Q: The target is a YugN family protein from Sporosarcina, possibly a single domain of it: MDFINTGLEDISVTFPIAKEVAAKYDLVLAGQWDYERVTFDKKYTVAEGIYYLRVYAITPGGDIGSNDAVLEFITPQLGKHYYPHGVEYGEDEFYPPFVVNDCKKTIAAFVKDLQAVNLK

The starting binder is a nanobody, numbered sequentially along its chain: QVQLQESGGGLVQPGGSLRLSCAASGSISSIHFNGWYRQPPGKQREWVATINRRGRTYYADSVKGRFAISRDNAKNTVYLQMNDLKPEDTAVYYCNAIEHADISWGQGTQVTVSS

Predicted starting complex, target first:
């Protein structure tokens, strides 16, 4: 499930700042897919299974390892983990309402903190 | 995954212009970022330009003011307008598309700038 109209796509901040603020909301660095891309994950282990809130970002022409890398955000997703096949994000998937509500609060708080330091 | 195909490459004299096209197999309206990269002969692939789905553009310093990236959602196509071409712009040019964690690459088109 995608979270649209969050204000996150209007945010531009450096990678060290984004990582620091993300950690306040349990959004931890999941991996770098290459020099230009990063993902922050919040894991939910609940009775219905394992879910991930994923916040994606890129640094156009930059290097994530640089202290001055500027991130541009992508629409975040909530997905259900299916071992061993991976994470499913489909609209027909069951998402526990309390997980969805916590994702919305997490994203809103993350965006609010980032707006105070927004480079845009 | 969207499939991408570049076109519009060729041989051009210094100071000339070319427009590269990147045709997508489906709608690009959901694609978060589209980019152009190039690989000069014997060198590593380097970033050229990026456009987000809201139309914000980013350029490498070496091409700023000479190149313009654009998107046409109705035609599912991304463009790179290249003006004032120089011999150092000679490369294979690749387009890409980024949608969440997924990245798709085109096959590339050759641009040669030579007198």

Where do they meet?

A: On a patch of target strands and loops where Tyr56, Ile58, Pro60 and Ile74 lie among charged residues, including Glu9, Asp10, Glu36, Arg37 and Glu72. All three CDR loops of the nanobody take part, along with its framework residues Tyr37 and Trp47. Every structure and effect on binding here comes from computation, not experiment. Changed residues always belong to the binder, and the partners they touch belong to the target.

Q: Take aspartate in place of both Arg54 and Ile98, with proline in place of Ile103. In CDR2, Arg54 forms a salt bridge with Asp10; in CDR3, both isoleucines rest on Arg37, and Ile98 also on Ile58. What happens?

A: The mutant ranks far worse, and no reliable complex emerges. Charge repulsion near Asp10, lost packing or a kinked loop could each be responsible.

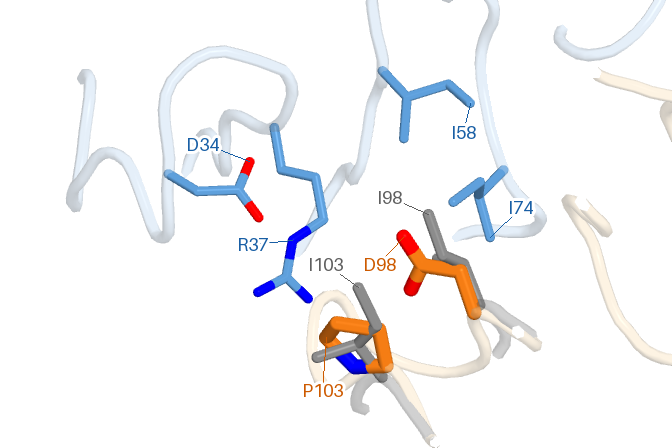
Aspartate in place of Ile98 and proline in place of Ile103, overlaid on the earlier pose near target Arg37 and Ile58, with old side chains gray, new ones orange and target residues blue. In every panel, a dashed line is a polar contact in that particular model; the text goes by what most predictions agree on, which may be fewer bonds.

Q: What about tryptophan in place of Tyr58, a CDR2 residue that lies against Pro60 and Glu72 and hydrogen bonds to the latter?

A: It ranks far better and becomes the working design. Tryptophan keeps both packing partners but drops the hydrogen bond, so its broader ring probably covers them more effectively. Nearby, binder Arg54 gains a salt bridge with Glu9, and binder Arg56 a hydrogen bond to Ser12.

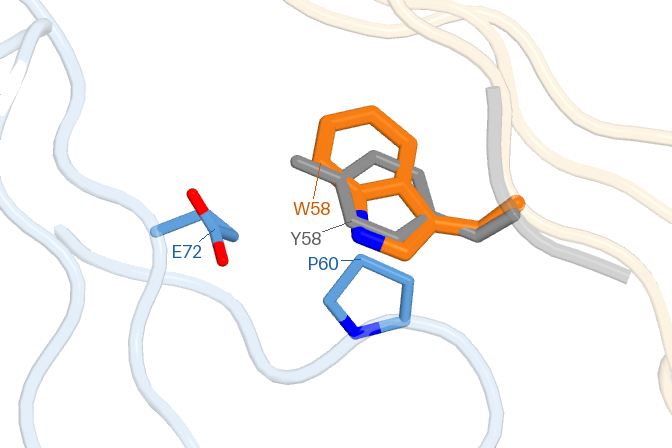
Tryptophan in place of Tyr58, beside target Pro60 and Glu72.

Q: Next come tyrosine in place of Phe33, tryptophan in place of His100 and glutamine in place of Asp102. Phe33, in CDR1, sits on Ile58, Glu72 and Ile74. His100, in CDR3, contacts Tyr56 and Ile74 and hydrogen bonds to Gln77 and the Thr75 backbone. Asp102 only grazes Arg37.

A: Together they come out behind in the prediction. Tyrosine adds a hydrogen bond to the Phe73 backbone, tryptophan reaches Asp2 but loses the bond to Gln77, and glutamine stays peripheral. The larger rings may fit less well, though no single change can be blamed.

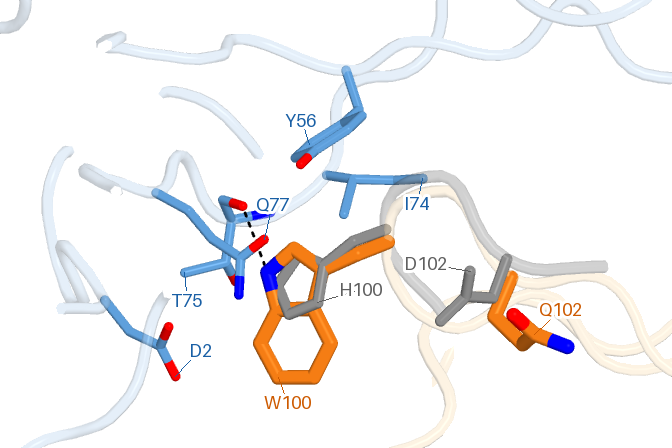
Tryptophan in place of His100 and glutamine in place of Asp102, near target Asp2, Tyr56 and Gln77.

Q: And lysine in place of Arg53, with tyrosine in place of both Trp58 and His100? Arg53, in CDR2, pairs with Glu9 and hydrogen bonds to Thr75; the others touch the Pro60 and Tyr56 regions, respectively.

A: This mutant ranks worse. Lysine finds no lasting partner, Tyr58 regains its bond to Glu72, and Tyr100 bonds to Asp2 while losing histidine's hydrogen bonds. Giving up the beneficial tryptophan is a plausible cause.

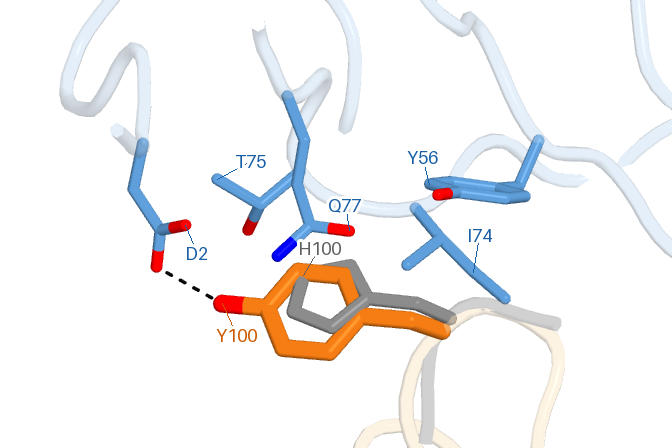
Tyrosine in place of His100, among target Asp2, Tyr56, Thr75 and Gln77.

Q: Suppose tyrosine goes in place of both Phe33 and Trp58, and glutamate in place of Ile103, altering the contacts with Ile74, Pro60 and Arg37.

A: The result falls far behind in the prediction, with no dependable pose. All three positions become more polar, which may disfavor burial against the target.

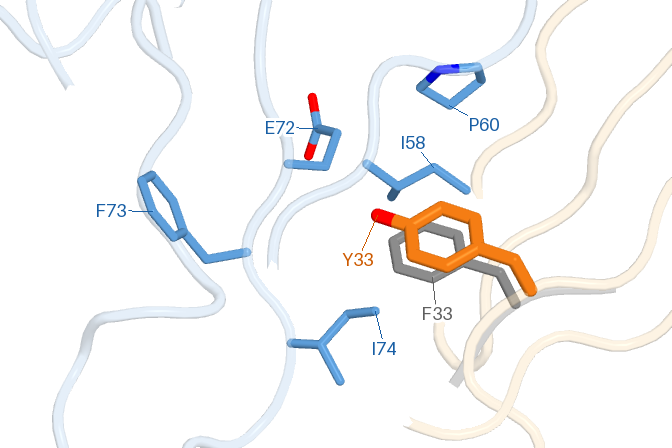
Tyrosine in place of Phe33, near target Ile58, Glu72, Phe73 and Ile74.

Q: How does phenylalanine in place of Ile98 fare on its own, where isoleucine spans Arg37 and Ile58?

A: It ranks worse. The ring keeps only Ile58. Binder His32 gains a bond to the Thr75 backbone, but His100 loses its hydrogen bonds and Arg54 its bridge to Glu9. The extra bulk seems to shift the surrounding interface.

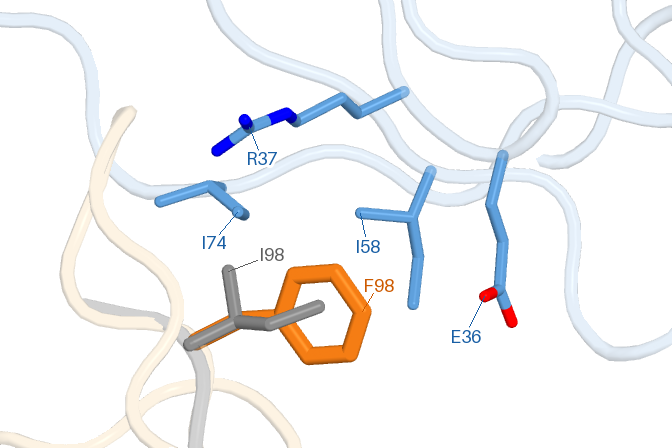
Phenylalanine in place of Ile98, near target Arg37 and Ile58.

Q: Consider lysine in place of Arg54, glutamine in place of Glu99 and tyrosine in place of His100. Arg54 bridges Glu9 and Asp10, Glu99 has no persistent contact, and His100 touches Tyr56, Ile74, Thr75 and Gln77.

A: The mutant comes out ahead in the prediction, and all three changes enter the working design. Lysine keeps only the Asp10 bridge, and glutamine remains unengaged. Tyrosine lies against Asp2, Tyr56 and Gln77 and hydrogen bonds to Asp2. That reach may help, as may removing a negative charge near an acidic surface, but the credit cannot be divided.

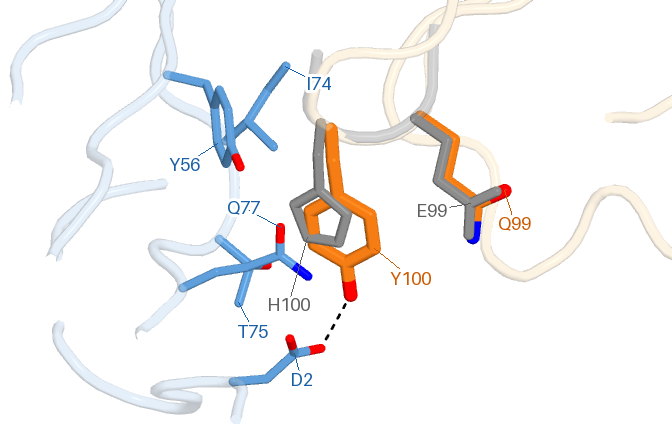
Tyrosine in place of His100 and glutamine in place of Glu99, near target Asp2, Tyr56 and Gln77.

Q: What of leucine in place of Phe33, whose ring covers Ile58, Glu72 and Ile74?

A: It ranks far worse, and the complex no longer takes a trustworthy shape. Leucine is also hydrophobic, so the ring's size and flat face probably matter.

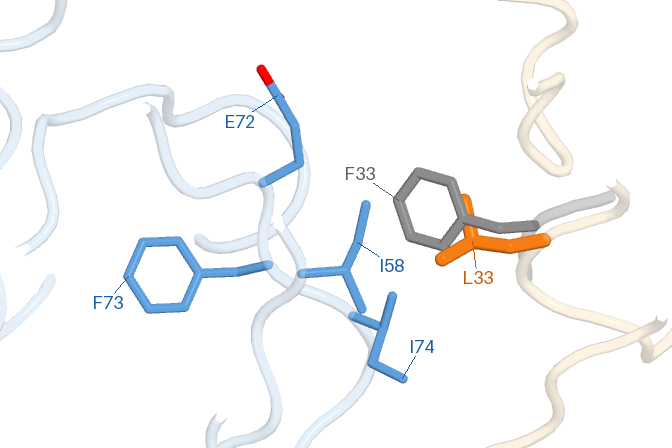
Leucine in place of Phe33, near target Ile58, Glu72 and Ile74.

Q: And serine in place of Tyr100, which touches Asp2, Tyr56 and Gln77?

A: That lands far behind in the prediction, without a reliable pose. Serine retains a hydroxyl but is presumably too short to span those partners.

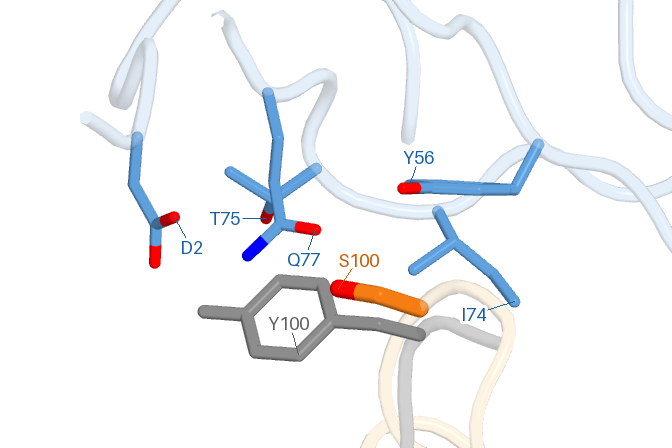
Serine in place of Tyr100, near target Asp2, Tyr56 and Gln77.

Q: Now lysine in place of Arg53, tyrosine in place of Trp58 and serine in place of Ala101. Arg53 holds Glu9 and Thr75, Trp58 covers Pro60 and Glu72, and Ala101 nestles against Trp33 and Tyr56 while its backbone bonds to Arg37.

A: The combination ranks worse. Lysine again disengages, tyrosine bonds to Glu72, and serine loses Trp33 while keeping the other contacts. Reduced nonpolar coverage at binder positions 58 and 101 could contribute.

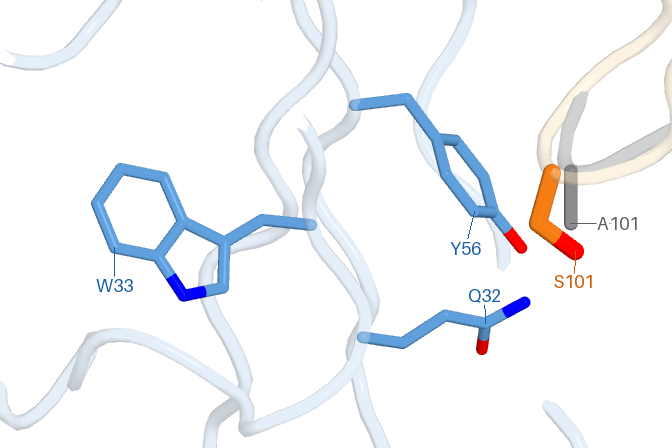
Serine in place of Ala101, beside target Gln32, Trp33 and Tyr56.

Q: What does alanine in place of Tyr100 do to the contacts with Asp2, Tyr56 and Gln77?

A: The mutant ranks far worse. Only Tyr56 remains in contact, again suggesting that a short side chain leaves this space unfilled.

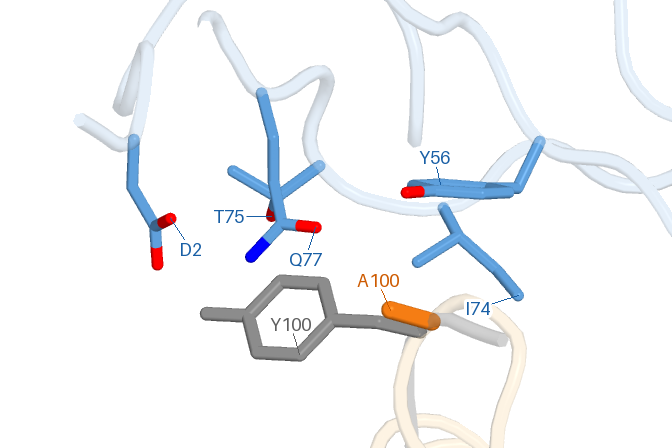
Alanine in place of Tyr100, near target Asp2, Tyr56 and Gln77.

Q: How about leucine in place of Ile103, which leans on Arg37?

A: Leucine comes out ahead in the prediction and joins the working design. It leans on the same arginine, so the contacts do not explain the gain; its different branching may simply fit better.

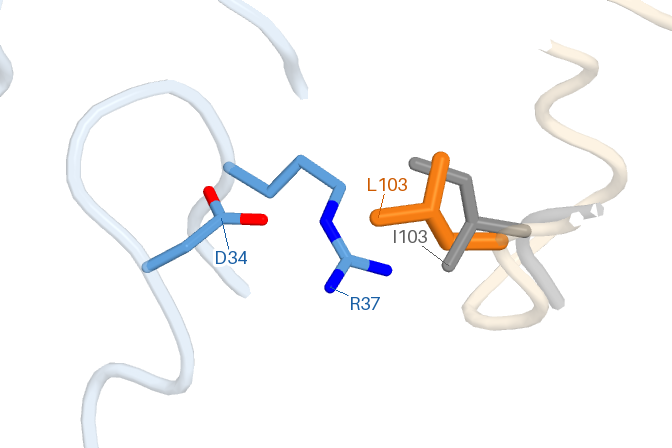
Leucine in place of Ile103, beside target Asp34 and Arg37.

Q: Take tryptophan in place of Arg56, threonine in place of Tyr100 and leucine in place of Ala101. Arg56, in CDR2, pairs with Glu72, bonds to Ser12 and lies against the like-charged Lys120. Tyr100 reaches Asp2, Tyr56 and Gln77, and Ala101 meets Trp33, Tyr56 and Arg37.

A: This ranks far worse. Tryptophan touches only Asp10, threonine only Tyr56, and leucine loses the backbone bond to Arg37. Binder His32 also loses its bond to Thr75. The combined loss of polar links probably outweighs any relief from the repulsion with Lys120.

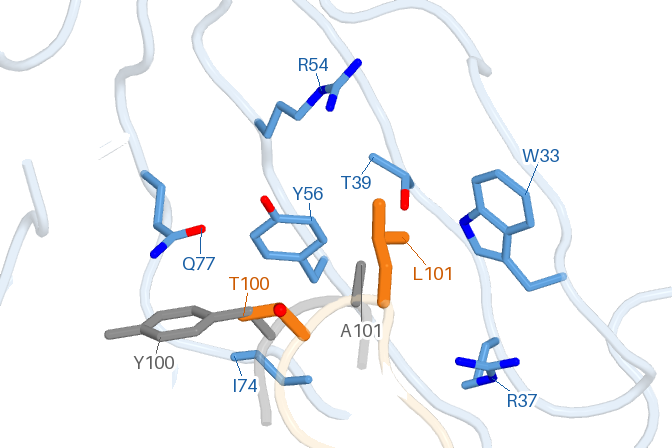
Threonine in place of Tyr100 and leucine in place of Ala101, near target Trp33, Arg37 and Tyr56.

Q: What happens with only tyrosine in place of Trp58, over Pro60 and Glu72?

A: It comes out behind in the prediction, although the hydrogen bond to Glu72 returns. Ring area appears to count for more than that bond, which may partly explain the other setbacks involving this reversal.

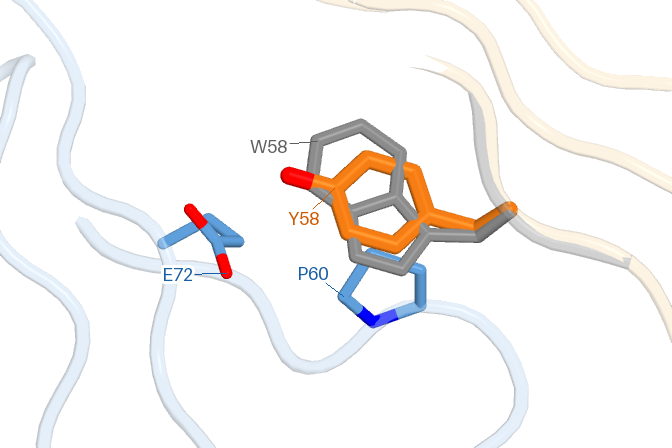
Tyrosine in place of Trp58, beside target Pro60 and Glu72.

Q: And leucine in place of Tyr100, the residue that bonds to Asp2 and rests on Tyr56 and Gln77?

A: The mutant ranks far worse. Leucine touches Tyr56, Thr75 and Gln77 but makes no hydrogen bond and misses Asp2. Nonpolar bulk alone seems insufficient in this partly polar spot.

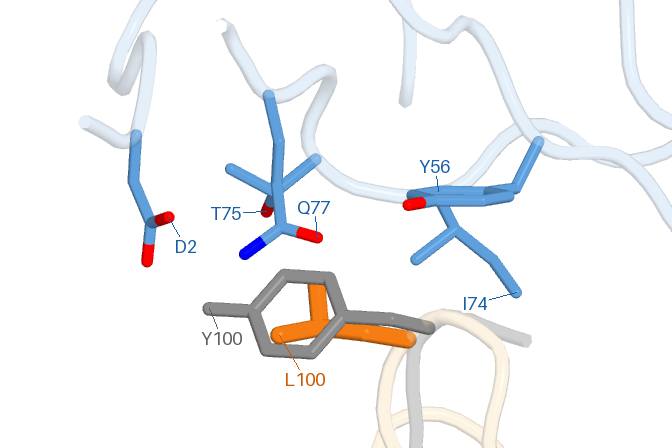
Leucine in place of Tyr100, among target Asp2, Tyr56, Thr75 and Gln77.

Q: Suppose leucine goes in place of both Phe33 and Ile98, which share Ile58, and lysine in place of Arg56, the partner of Glu72 and Ser12.

A: The prediction puts it far behind and yields no credible arrangement. Leucine at binder position 33 has that effect alone, so little can be concluded about the other changes.

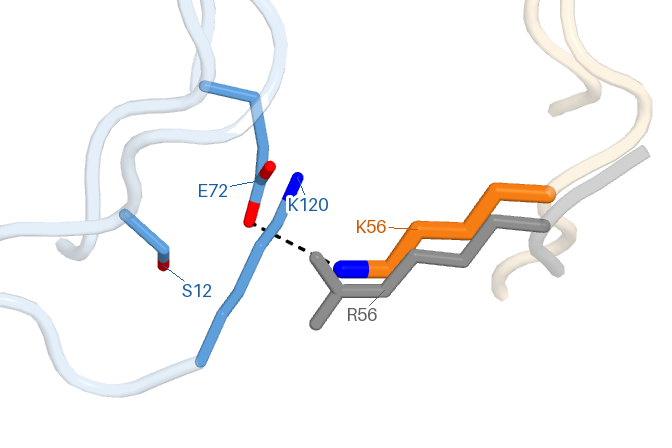
Lysine in place of Arg56, near target Ser12, Glu72 and Lys120.

Q: What about tyrosine in place of Leu103, next to Arg37?

A: It ranks far worse. Tyrosine still touches Arg37 and adds a hydrogen bond to Glu36, but binder Ile98 loses its own contact with Arg37. The ring may crowd that shared arginine.

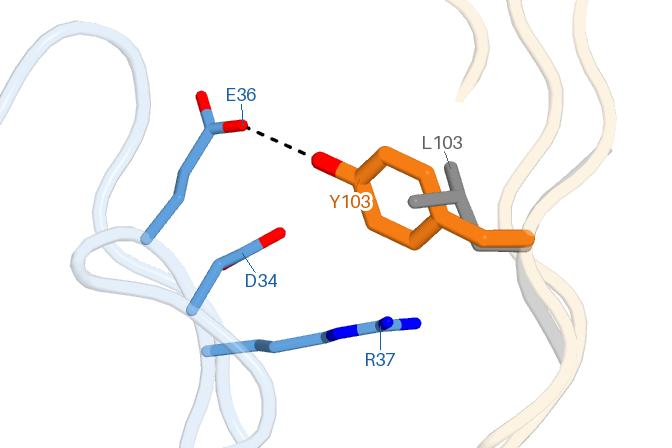
Tyrosine in place of Leu103, near target Asp34, Glu36 and Arg37.

Q: How does glutamine in place of Tyr100 fare among Asp2, Tyr56 and Gln77?

A: It ranks worse, though by less than serine, alanine or leucine. Glutamine hydrogen bonds to Asp2, Gln77 and the Thr75 backbone and touches Tyr56 and Ile74, while binder His32 engages Thr75 further. Length and polarity seem to compensate only partly for the ring.

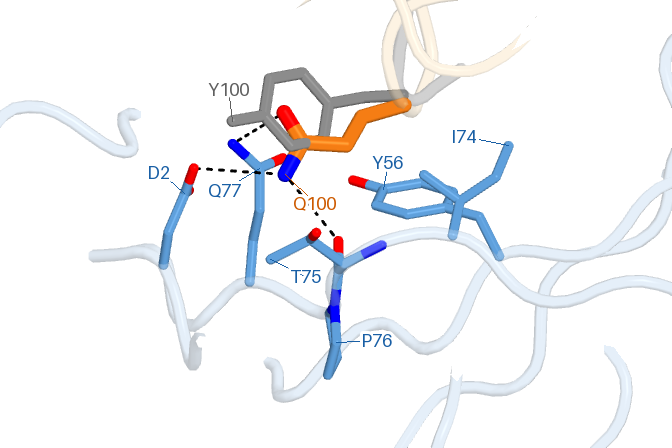
Glutamine in place of Tyr100, among target Asp2, Tyr56, Thr75 and Gln77.

Q: And glutamine in place of Arg53, which pairs with Glu9 and bonds to Thr75?

A: The mutant ranks about the same, and the working design keeps arginine. Glutamine makes no stable contact, and binder His32 loses its bond to Thr75. These links apparently add little, perhaps because water competes for them.

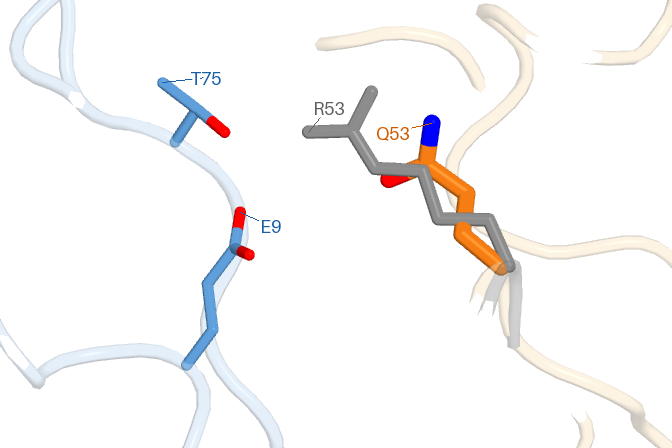
Glutamine in place of Arg53, near target Glu9 and Thr75.

Q: Which design is best overall?

A: The one carrying Lys54, Trp58, Gln99, Tyr100 and Leu103. It ranks far better than the start, and its interface is predicted with confidence. Its sequence is: QVQLQESGGGLVQPGGSLRLSCAASGSISSIHFNGWYRQPPGKQREWVATINRKGRTWYADSVKGRFAISRDNAKNTVYLQMNDLKPEDTAVYYCNAIQYADLSWGQGTQVTVSS

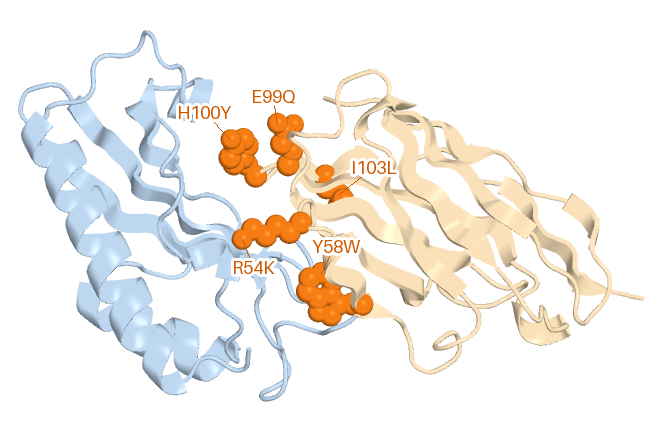
The final complex, with the target pale blue, the binder pale orange and side chains that differ from the start as orange spheres.

Q: What does this target want from a binder?

A: The predictions favor well-fitted aromatic rings: binder Phe33 over target Ile58 and Ile74, Trp58 over Pro60 and Glu72, and Tyr100 reaching from Tyr56 to Asp2. Around target Arg37 they favor branched aliphatic side chains, Ile98 and Leu103. Binder Ala101 and the positive residues facing Asp10 and Glu72 are reasonable to keep, though they are never changed alone, while the salt bridge from Arg53 looks dispensable.

They disfavor smaller rings or aliphatic substitutes at the aromatic anchors, short or purely nonpolar side chains at binder position 100, and rings at 98 or 103. An extra hydrogen bond is not expected to strengthen binding if it comes at the cost of packing.